Nanobody substitutions at the surface of YgiN

A helical glutamine stood out among the largely nonpolar residues at this site on the Pseudomonas quinol monooxygenase YgiN, with hydrogen bonds reaching it from separate loops of the starting nanobody. Every structure and every effect on binding described here was computed, and none was measured.

Target sequence: MNVQSASRVVLVHTHEHLLADCGQLLRDSVDLANDDAGCVDCQLHSDAPGLGRWIIQGVWLSEDSMRMSVERVFQPLFDGLIASNALLSIRVCQDERTAGVFEDKPNHAAFDTFF

Starting nanobody: QVQLQESGGGLVQPGGSLRLSCAASGFTFSYNSMYWVRQAPEKGLEWVSTISSRGDTKYYKDSVKGRFTVSRDNAKNTLYLQMNSLKPEDAAQYYCAKTPDFYDVPPGGETLIEYRGQGTQVTVSS

Co-folded model of the target and the binder:
């Protein structure tokens, strides 16, 4: 039986007036996730400049490897965003198809930059 | 199905104390950080406190630090907020919330705000 890889898409929407601080926290978290041995790849994309919408794509060798990244990286990331009152929403989805909606009825062009 | 039920609110005088509880079900409570947030009339949600999944790390909004204590009992799936030295500005509807889960992700995903309870009212009268 093969070990099943795990992938998730994290949609983060933050207040526009906190873009620089939130962007730095998100980039640092993605960099930290890439240091985990079981992380195949973790990438941060900006949905559109100035709208406070970010997309994190992560792929892990297993669900156990993902759980270690959740505890070390993503839980602290969510805690930090919540504590700074920066957060409008976070959504975790299994793949890009189910994550294709930021509730983005006026922002369709922003998703065109997501691979 | 994730359910969160807050209780323990009430009316107190300034300087008084209350202990809030949040009963959790429908998810693995011990895997999740838990949050207390509050909302005063015609205001947005305001973060109050965070407690890590094991209870060994706790954070507080500066204005409540030293007065509020968050705790959890993972055996009872219950989150607590001890509120001492209450002030009029603490009056609000208090909610518990959980972080998004990476493991049992429903179709369409899971959001932090979607998993708060009905809240419990704290009123501080002078």
């Amino acid at each position: 039986m093969n070990v099943q890889s795990a992938s998730r898409v994290v949609l983060v929407h933050t207040h526009e007036h906190l873009l620089a601080d939130c962007g730095q926290l998100l980039r640092d978290s993605v960099d930290l996730a890439n240091d985990d041995a079981g992380c195949v790849d973790c990438q941060l994309h900006s949905d559109a400049p100035g709208l406070g919408r970010w997309i994190i794509q992560g792929v892990w060798l297993s669900e156990d490897s993902m759980r270690m990244s959740v505890e070390r990286v993503f839980q602290p990331l969510f805690d930090g965003l919540i504590a700074s009152n920066a957060l409008l929403s976070i959504r975790v989805c299994q793949d890009e198809r189910t994550a294709g909606v930021f509730e983005d009825k006026p922002n369709h062009a922003a998703f065109d930059t997501f691979f | 199905q994730v359910q969160l039920q807050e209780s323990g609110g009430g009316l107190v005088q300034p300087g008084g104390s209350l202990r809030l509880s949040c009963a959790a079900s429908g998810f693995t409570f011990s895997y999740n950080s838990m949050y207390w947030v509050r909302q005063a009339p015609e205001k947005g949600l305001e973060w109050v406190s965070t407690i890590s999944s094991r209870g060994d790390t706790k954070y507080y909004k500066d204005s409540v630090k030293g007065r509020f204590t968050v705790s959890r009992d993972n055996a009872k799936n219950t989150l607590y907020l001890q509120m001492n030295s209450l002030k009029p500005e603490d009056a609000a509807q208090y909610y518990c919330a959980k972080t998004p889960d990476f493991y049992d992700v429903p179709p369409g995903g899971e959001t932090l705000i979607e998993y708060r309870g009905q809240g419990t009212q704290v009123t501080v009268s002078s």

Numbering runs sequentially along each chain and follows no antibody scheme. The glutamine was target Gln75, and its partners were binder Ser33 in CDR1 and Thr99 in CDR3. Nearby, binder Phe102 sat among target Val10, Met66, Val70, Phe74, Phe78 and Val92. Further along, CDR3 ran beside the target strand that carries Val92, while framework Trp47 rested on target Ile82 and Ala83.

Variant 1. T99L replaced the CDR3 threonine that hydrogen-bonded to target Gln75 and lay against Phe78. The thing to know about T99L is that it was predicted to leave the interaction about where it stood. Leucine touched target Phe78 and Ile82, but the hydrogen bond disappeared and binder Leu112 lost its own contact with Ile82. Gains and losses probably cancelled, and the starting design remained the running best.

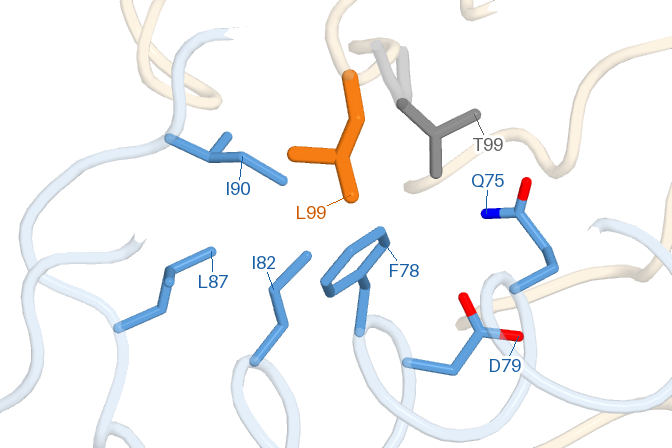
T99L is shown near target Gln75, Phe78 and Ile82, with the old side chain gray, the new one orange and target residues blue. These views use one predicted model apiece and draw its polar contacts as dashes; the text follows the consensus of the predictions, so the two can differ.

Variant 2. S33Y and E110Y changed the CDR1 serine bonded to target Gln75 and the CDR3 glutamate whose backbone paired with that of target Val92. When both were applied, modelled contact with the target weakened sharply. The nanobody could no longer be placed reliably, and this variant alone could not say which tyrosine was responsible.

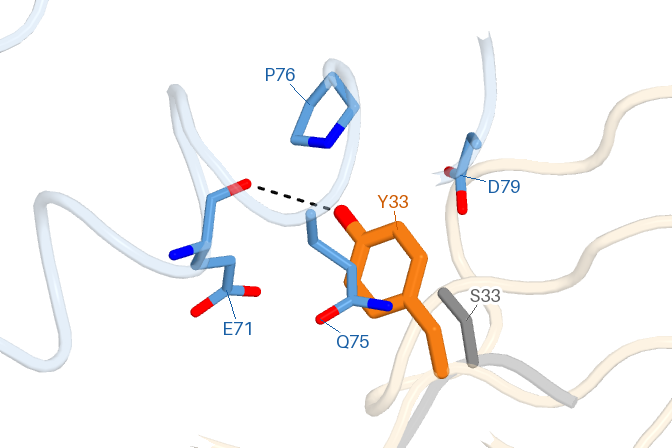
S33Y is shown with target Glu71, Gln75, Pro76 and Asp79.

Variant 3. D101V replaced a CDR3 aspartate that only grazed target Val92. Adding it to the binder made predicted binding far weaker, and no dependable bound arrangement emerged. So slight a contact did not explain the loss. The aspartate may have helped shape the loop that presents its neighbor, Phe102.

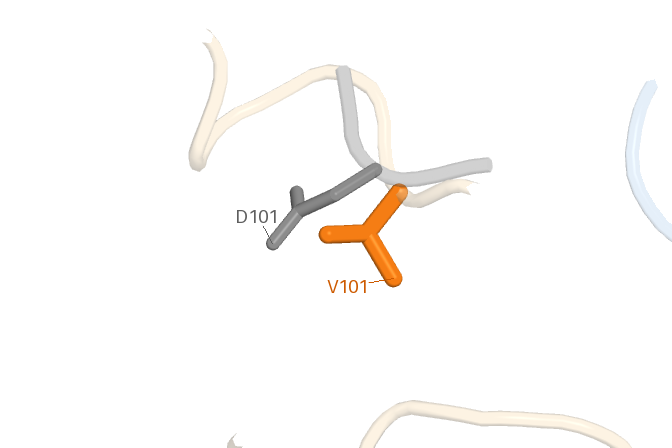
D101V is shown with no target residue near enough to be drawn.

Variant 4. Y103W enlarged a CDR3 aromatic residue that rested on target Met66 and Arg67. The computed interaction was essentially unaffected, and the substitution was not kept. Tryptophan met target Glu63, Arg67 and Val70, and the nanobody shifted. Binder Thr111 took over the backbone bond to target Val92, Glu110 formed a salt bridge with target Arg91, and Leu112 left target Ile82. The rearrangement apparently traded contacts of similar worth.

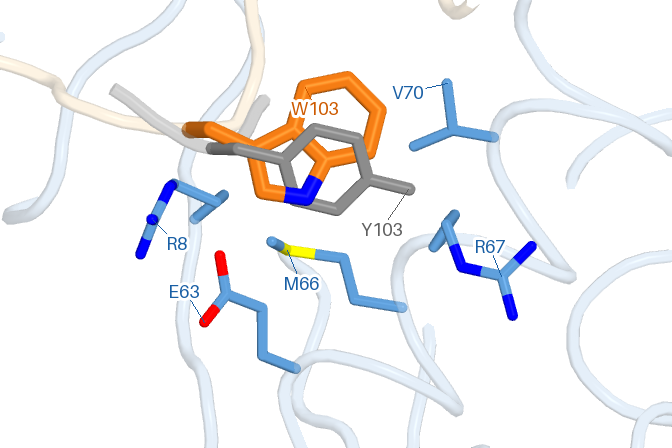
Y103W is shown with target Glu63, Met66, Arg67 and Val70.

Variant 5. S33Y, now alone, replaced the serine that hydrogen-bonded to target Gln75. When it was applied, predicted contact weakened greatly, leaving no trustworthy model of the complex. This substitution was therefore enough to account for variant 2. A tyrosine ring probably could not fit where the small serine approached the target helix.

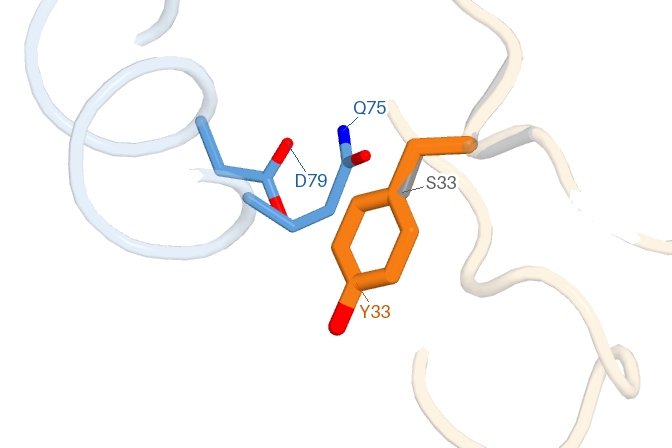
S33Y is laid onto the earlier design's pose beside target Gln75 and Asp79.

Variant 6. Y35N shortened a CDR1 tyrosine that only brushed target Ile82. Adding it made predicted binding far tighter, and this variant became the running best. Asn35 itself still hardly reached Ile82. Elsewhere, binder Ser53 gained a hydrogen bond to target Gln75, Phe102 reached target Trp60, and the Gly108 backbone bonded to target Arg91, although Pro100 lost target Val92. Removing the bulky ring may have let the surrounding loops settle more closely.

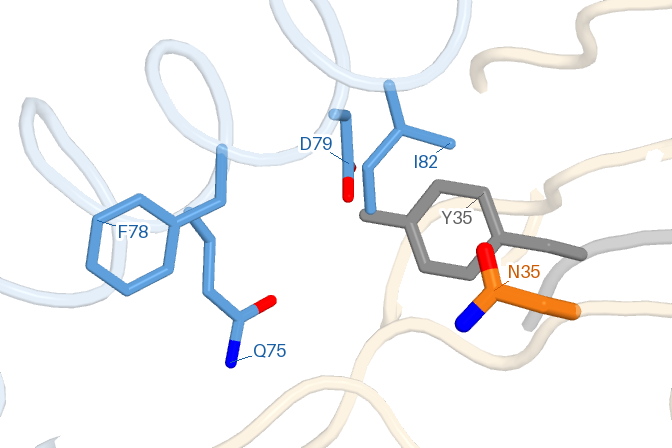
Y35N is shown with target Gln75, Phe78, Asp79 and Ile82.

Variant 7. R54G and T99L replaced a CDR2 arginine salt-bridged to target Glu71 and the threonine lying on target Phe78. The thing to know about this pair is that it severely weakened the modelled interaction, with no reliable placement of the binder. Since T99L had been neutral earlier, suspicion fell on the lost salt bridge or the flexibility of glycine. However, R54G was not tested alone, and the background now included Y35N.

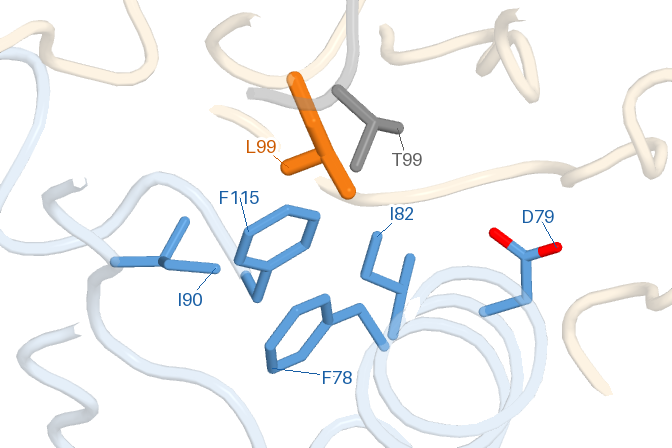
T99L is shown with target Phe78, Asp79, Ile82 and Ile90.

Variant 8. V105R and E110F changed a CDR3 valine resting on target Val92 and Cys93 and the glutamate whose backbone bonded to Val92. When they were applied, computed contact became far weaker and the bound geometry uncertain. A long, charged arginine might suit the valine's nonpolar seat poorly, but this result did not separate the substitutions.

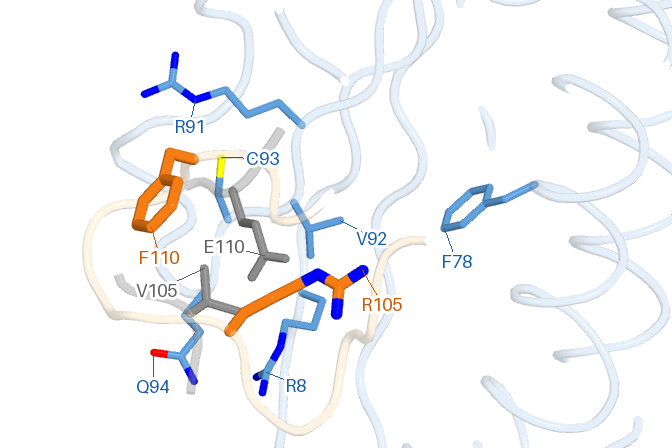
V105R and E110F are shown with target Arg8, Arg91, Val92, Cys93 and Gln94.

Variant 9. Y31R and S53G altered CDR1 and CDR2. Binder Tyr31 had leaned on target Arg67 and bonded through its backbone to target Gln75, which also hydrogen-bonded to binder Ser53. Adding the pair made predicted binding little different, so neither was retained. Arg31 stayed against Arg67 despite their like charges, and Gly53 made no lasting contact. A new bond from the binder's Pro100 backbone to Gln75 may have compensated.

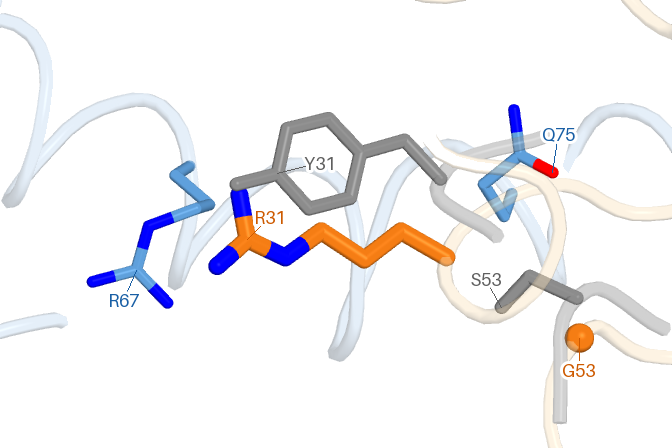
Y31R and S53G are shown with target Arg67 and Gln75.

Variant 10. E110F, by itself, replaced the glutamate paired through its backbone with target Val92. It left the predicted interaction much as before and was not carried forward. Phenylalanine kept the same bond, as might be expected when a contact uses only main-chain atoms. This pointed to V105R, alone or in combination, as the source of the loss in variant 8.

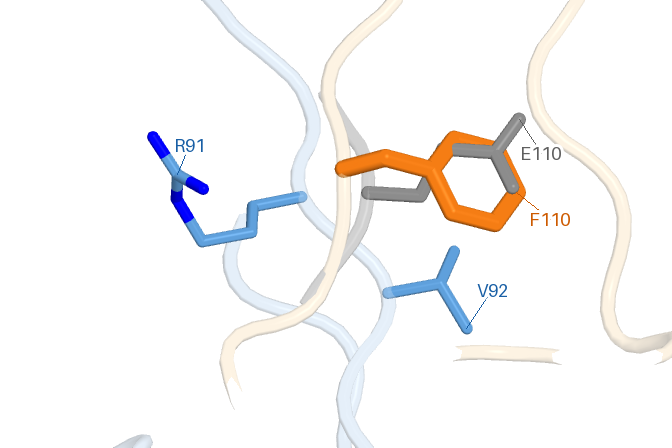
E110F is shown with target Arg91 and Val92.

Variant 11. P107E replaced a CDR3 proline that had no consistent contact with the target. When it was applied, the modelled interaction persisted nearly unchanged, and the running best stood. Glutamate found no steady partner either, suggesting that neither the added charge nor the proline's rigidity mattered much here.

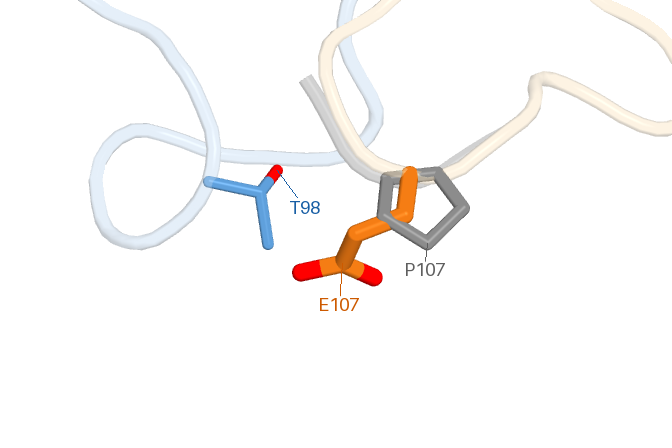
P107E is shown with target Thr98.

Variant 12. Y59F removed a hydroxyl from a CDR2 tyrosine lying on target Asp79 and Ala83, while F102Y added one to the CDR3 ring surrounded by target Val10, Trp60, Phe74, Phe78 and their neighbors. Adding both made computed binding far weaker, and no convincing complex formed in the model. Burying a hydroxyl without a partner is costly, which made F102Y a plausible cause, though neither substitution was isolated.

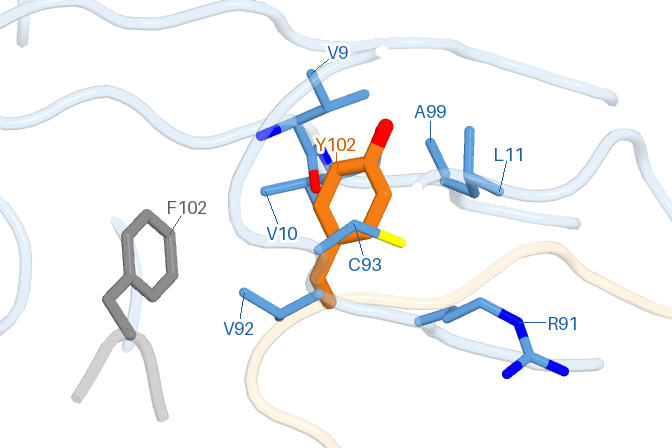
F102Y is laid onto the earlier design's pose near target Val10, Arg91, Val92 and Cys93.

Variant 13. Y31N replaced the tyrosine that touched target Arg67 and made a backbone bond to target Gln75. The thing to know about Y31N is that it scarcely altered the predicted interaction, so it was set aside. Asparagine kept only a faint contact with Gln75. Together with variant 9, this suggested that the ring at position 31 was dispensable.

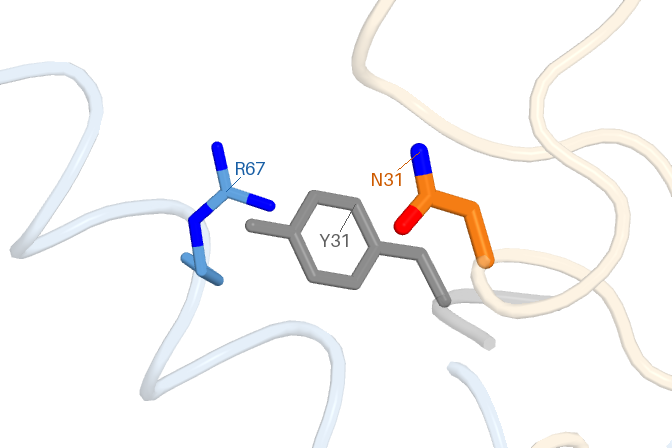
Y31N is shown with target Arg67.

Variant 14. S33E replaced the serine that by now hydrogen-bonded to both target Gln75 and Asp79. When it was applied, predicted contact fell away steeply, and the binder had no well-defined position. Glutamate may have been repelled by Asp79. Because uncharged tyrosine had also fared badly here, limited room and the loss of serine's short-reaching hydroxyl were the likelier shared explanation.

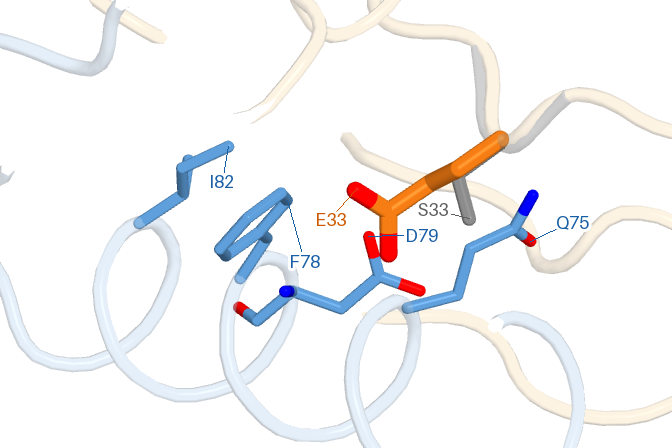
S33E is laid onto the earlier design's pose beside target Gln75, Phe78, Asp79 and Ile82.

Variant 15. S52N lengthened a CDR2 serine that just reached target Asp79. Adding it made predicted binding tighter, and it joined Y35N in the running best. Asparagine lightly touched both target Gln75 and Asp79. Its amide may have complemented this polar patch, but such faint contacts did not clearly explain the gain.

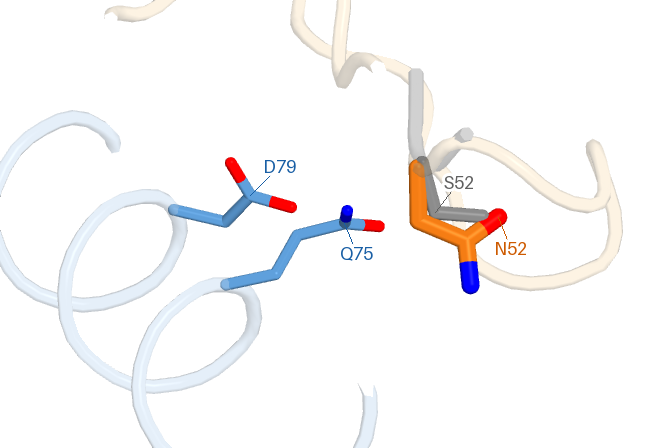
S52N is shown with target Gln75 and Asp79.

Variant 16. Y103G and I113F both changed CDR3. Binder Tyr103 by then only skimmed target Arg8, Met66 and Arg67, while Ile113 lay against target Phe111. The pair strengthened the computed interaction and was carried into the running best. Gly103 stayed marginally in touch with Arg8, Phe113 grazed target Ile82, and binder Pro100 regained target Val92. The loop may have seated better, though neither substitution could be credited alone.

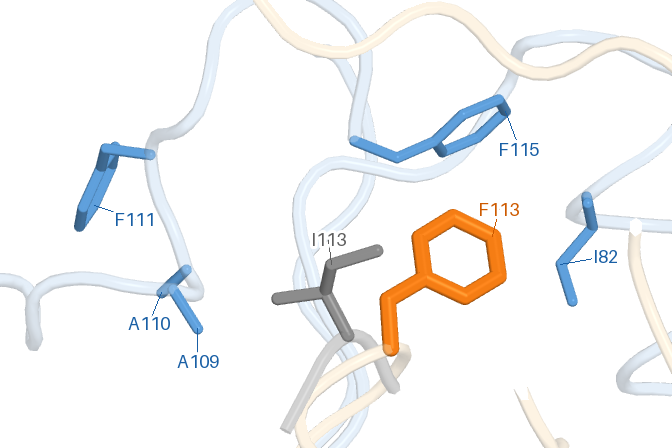
I113F is shown with target Ile82, Ala109, Phe111 and Phe115.

Variant 17. N52H replaced the CDR2 asparagine in light contact with target Gln75 and Asp79. When it was applied, predicted binding weakened, so asparagine stayed. Histidine pressed against target Pro76 and Asp79 and hydrogen-bonded to the latter. Binder Arg54 gained a salt bridge to target Glu71, while Tyr31 lost its backbone bond to Gln75. The larger ring may have disturbed the neighboring loop, but the contacts alone did not explain the decline.

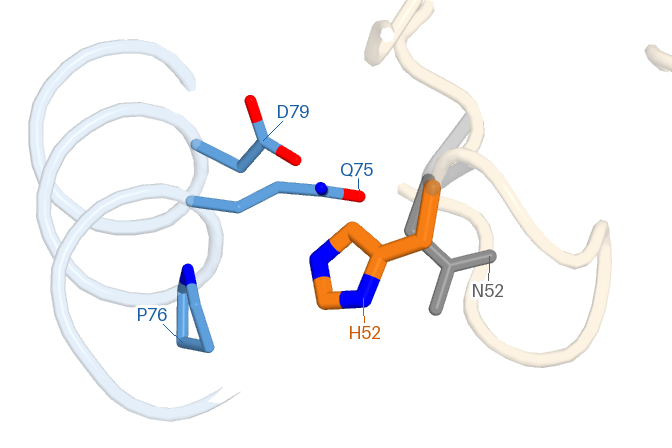
N52H is shown with target Gln75, Pro76 and Asp79.

The best design overall was variant 16, carrying Y35N, S52N, Y103G and I113F. It was predicted to bind far better than the start, and its interface was modelled with confidence.

Final nanobody: QVQLQESGGGLVQPGGSLRLSCAASGFTFSYNSMNWVRQAPEKGLEWVSTINSRGDTKYYKDSVKGRFTVSRDNAKNTLYLQMNSLKPEDAAQYYCAKTPDFGDVPPGGETLFEYRGQGTQVTVSS

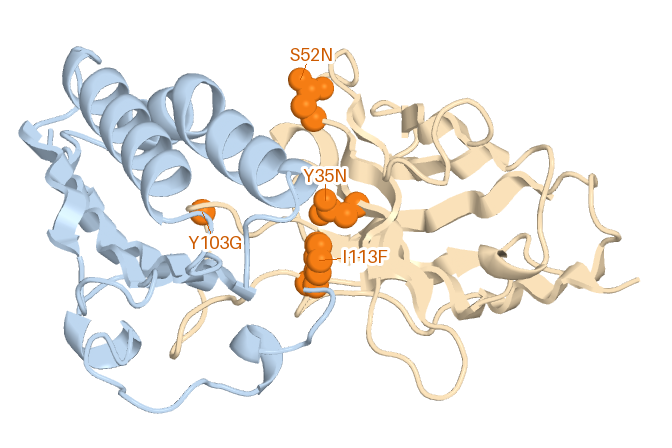
The final complex is shown with the target pale blue, the binder pale orange and the side chains that differ from the start as orange spheres.

The predictions favored a binder that placed Phe102 in the target's nonpolar hollow around Trp60, Phe74 and Phe78, with its backbone bonded to target Arg8. Compact, nonpolar Pro100 and Val105 covered target Val92, while the backbones of binder Gly108, Glu110 and Leu112 bonded to target Arg91, Val92 and Ile90, respectively. Binder Trp47, Thr50, Tyr59 and Thr99 lay along the target helix from Phe78 to Ala83, and framework Leu45 and Glu46 met target Phe114.

Around target Gln75 and Asp79, the predictions favored modest polar side chains on the binder: serine at 33, asparagine over serine or histidine at 52, and asparagine over tyrosine at nearby 35. They also preferred Gly103 and Phe113 as a pair, and tolerated changes at 31 and 107 and phenylalanine at 110. They argued against tyrosine or glutamate at 33 and valine at 101. Less certainly, because the evidence came from paired substitutions, they also disfavored glycine at 54, tyrosine at 102 and arginine at 105.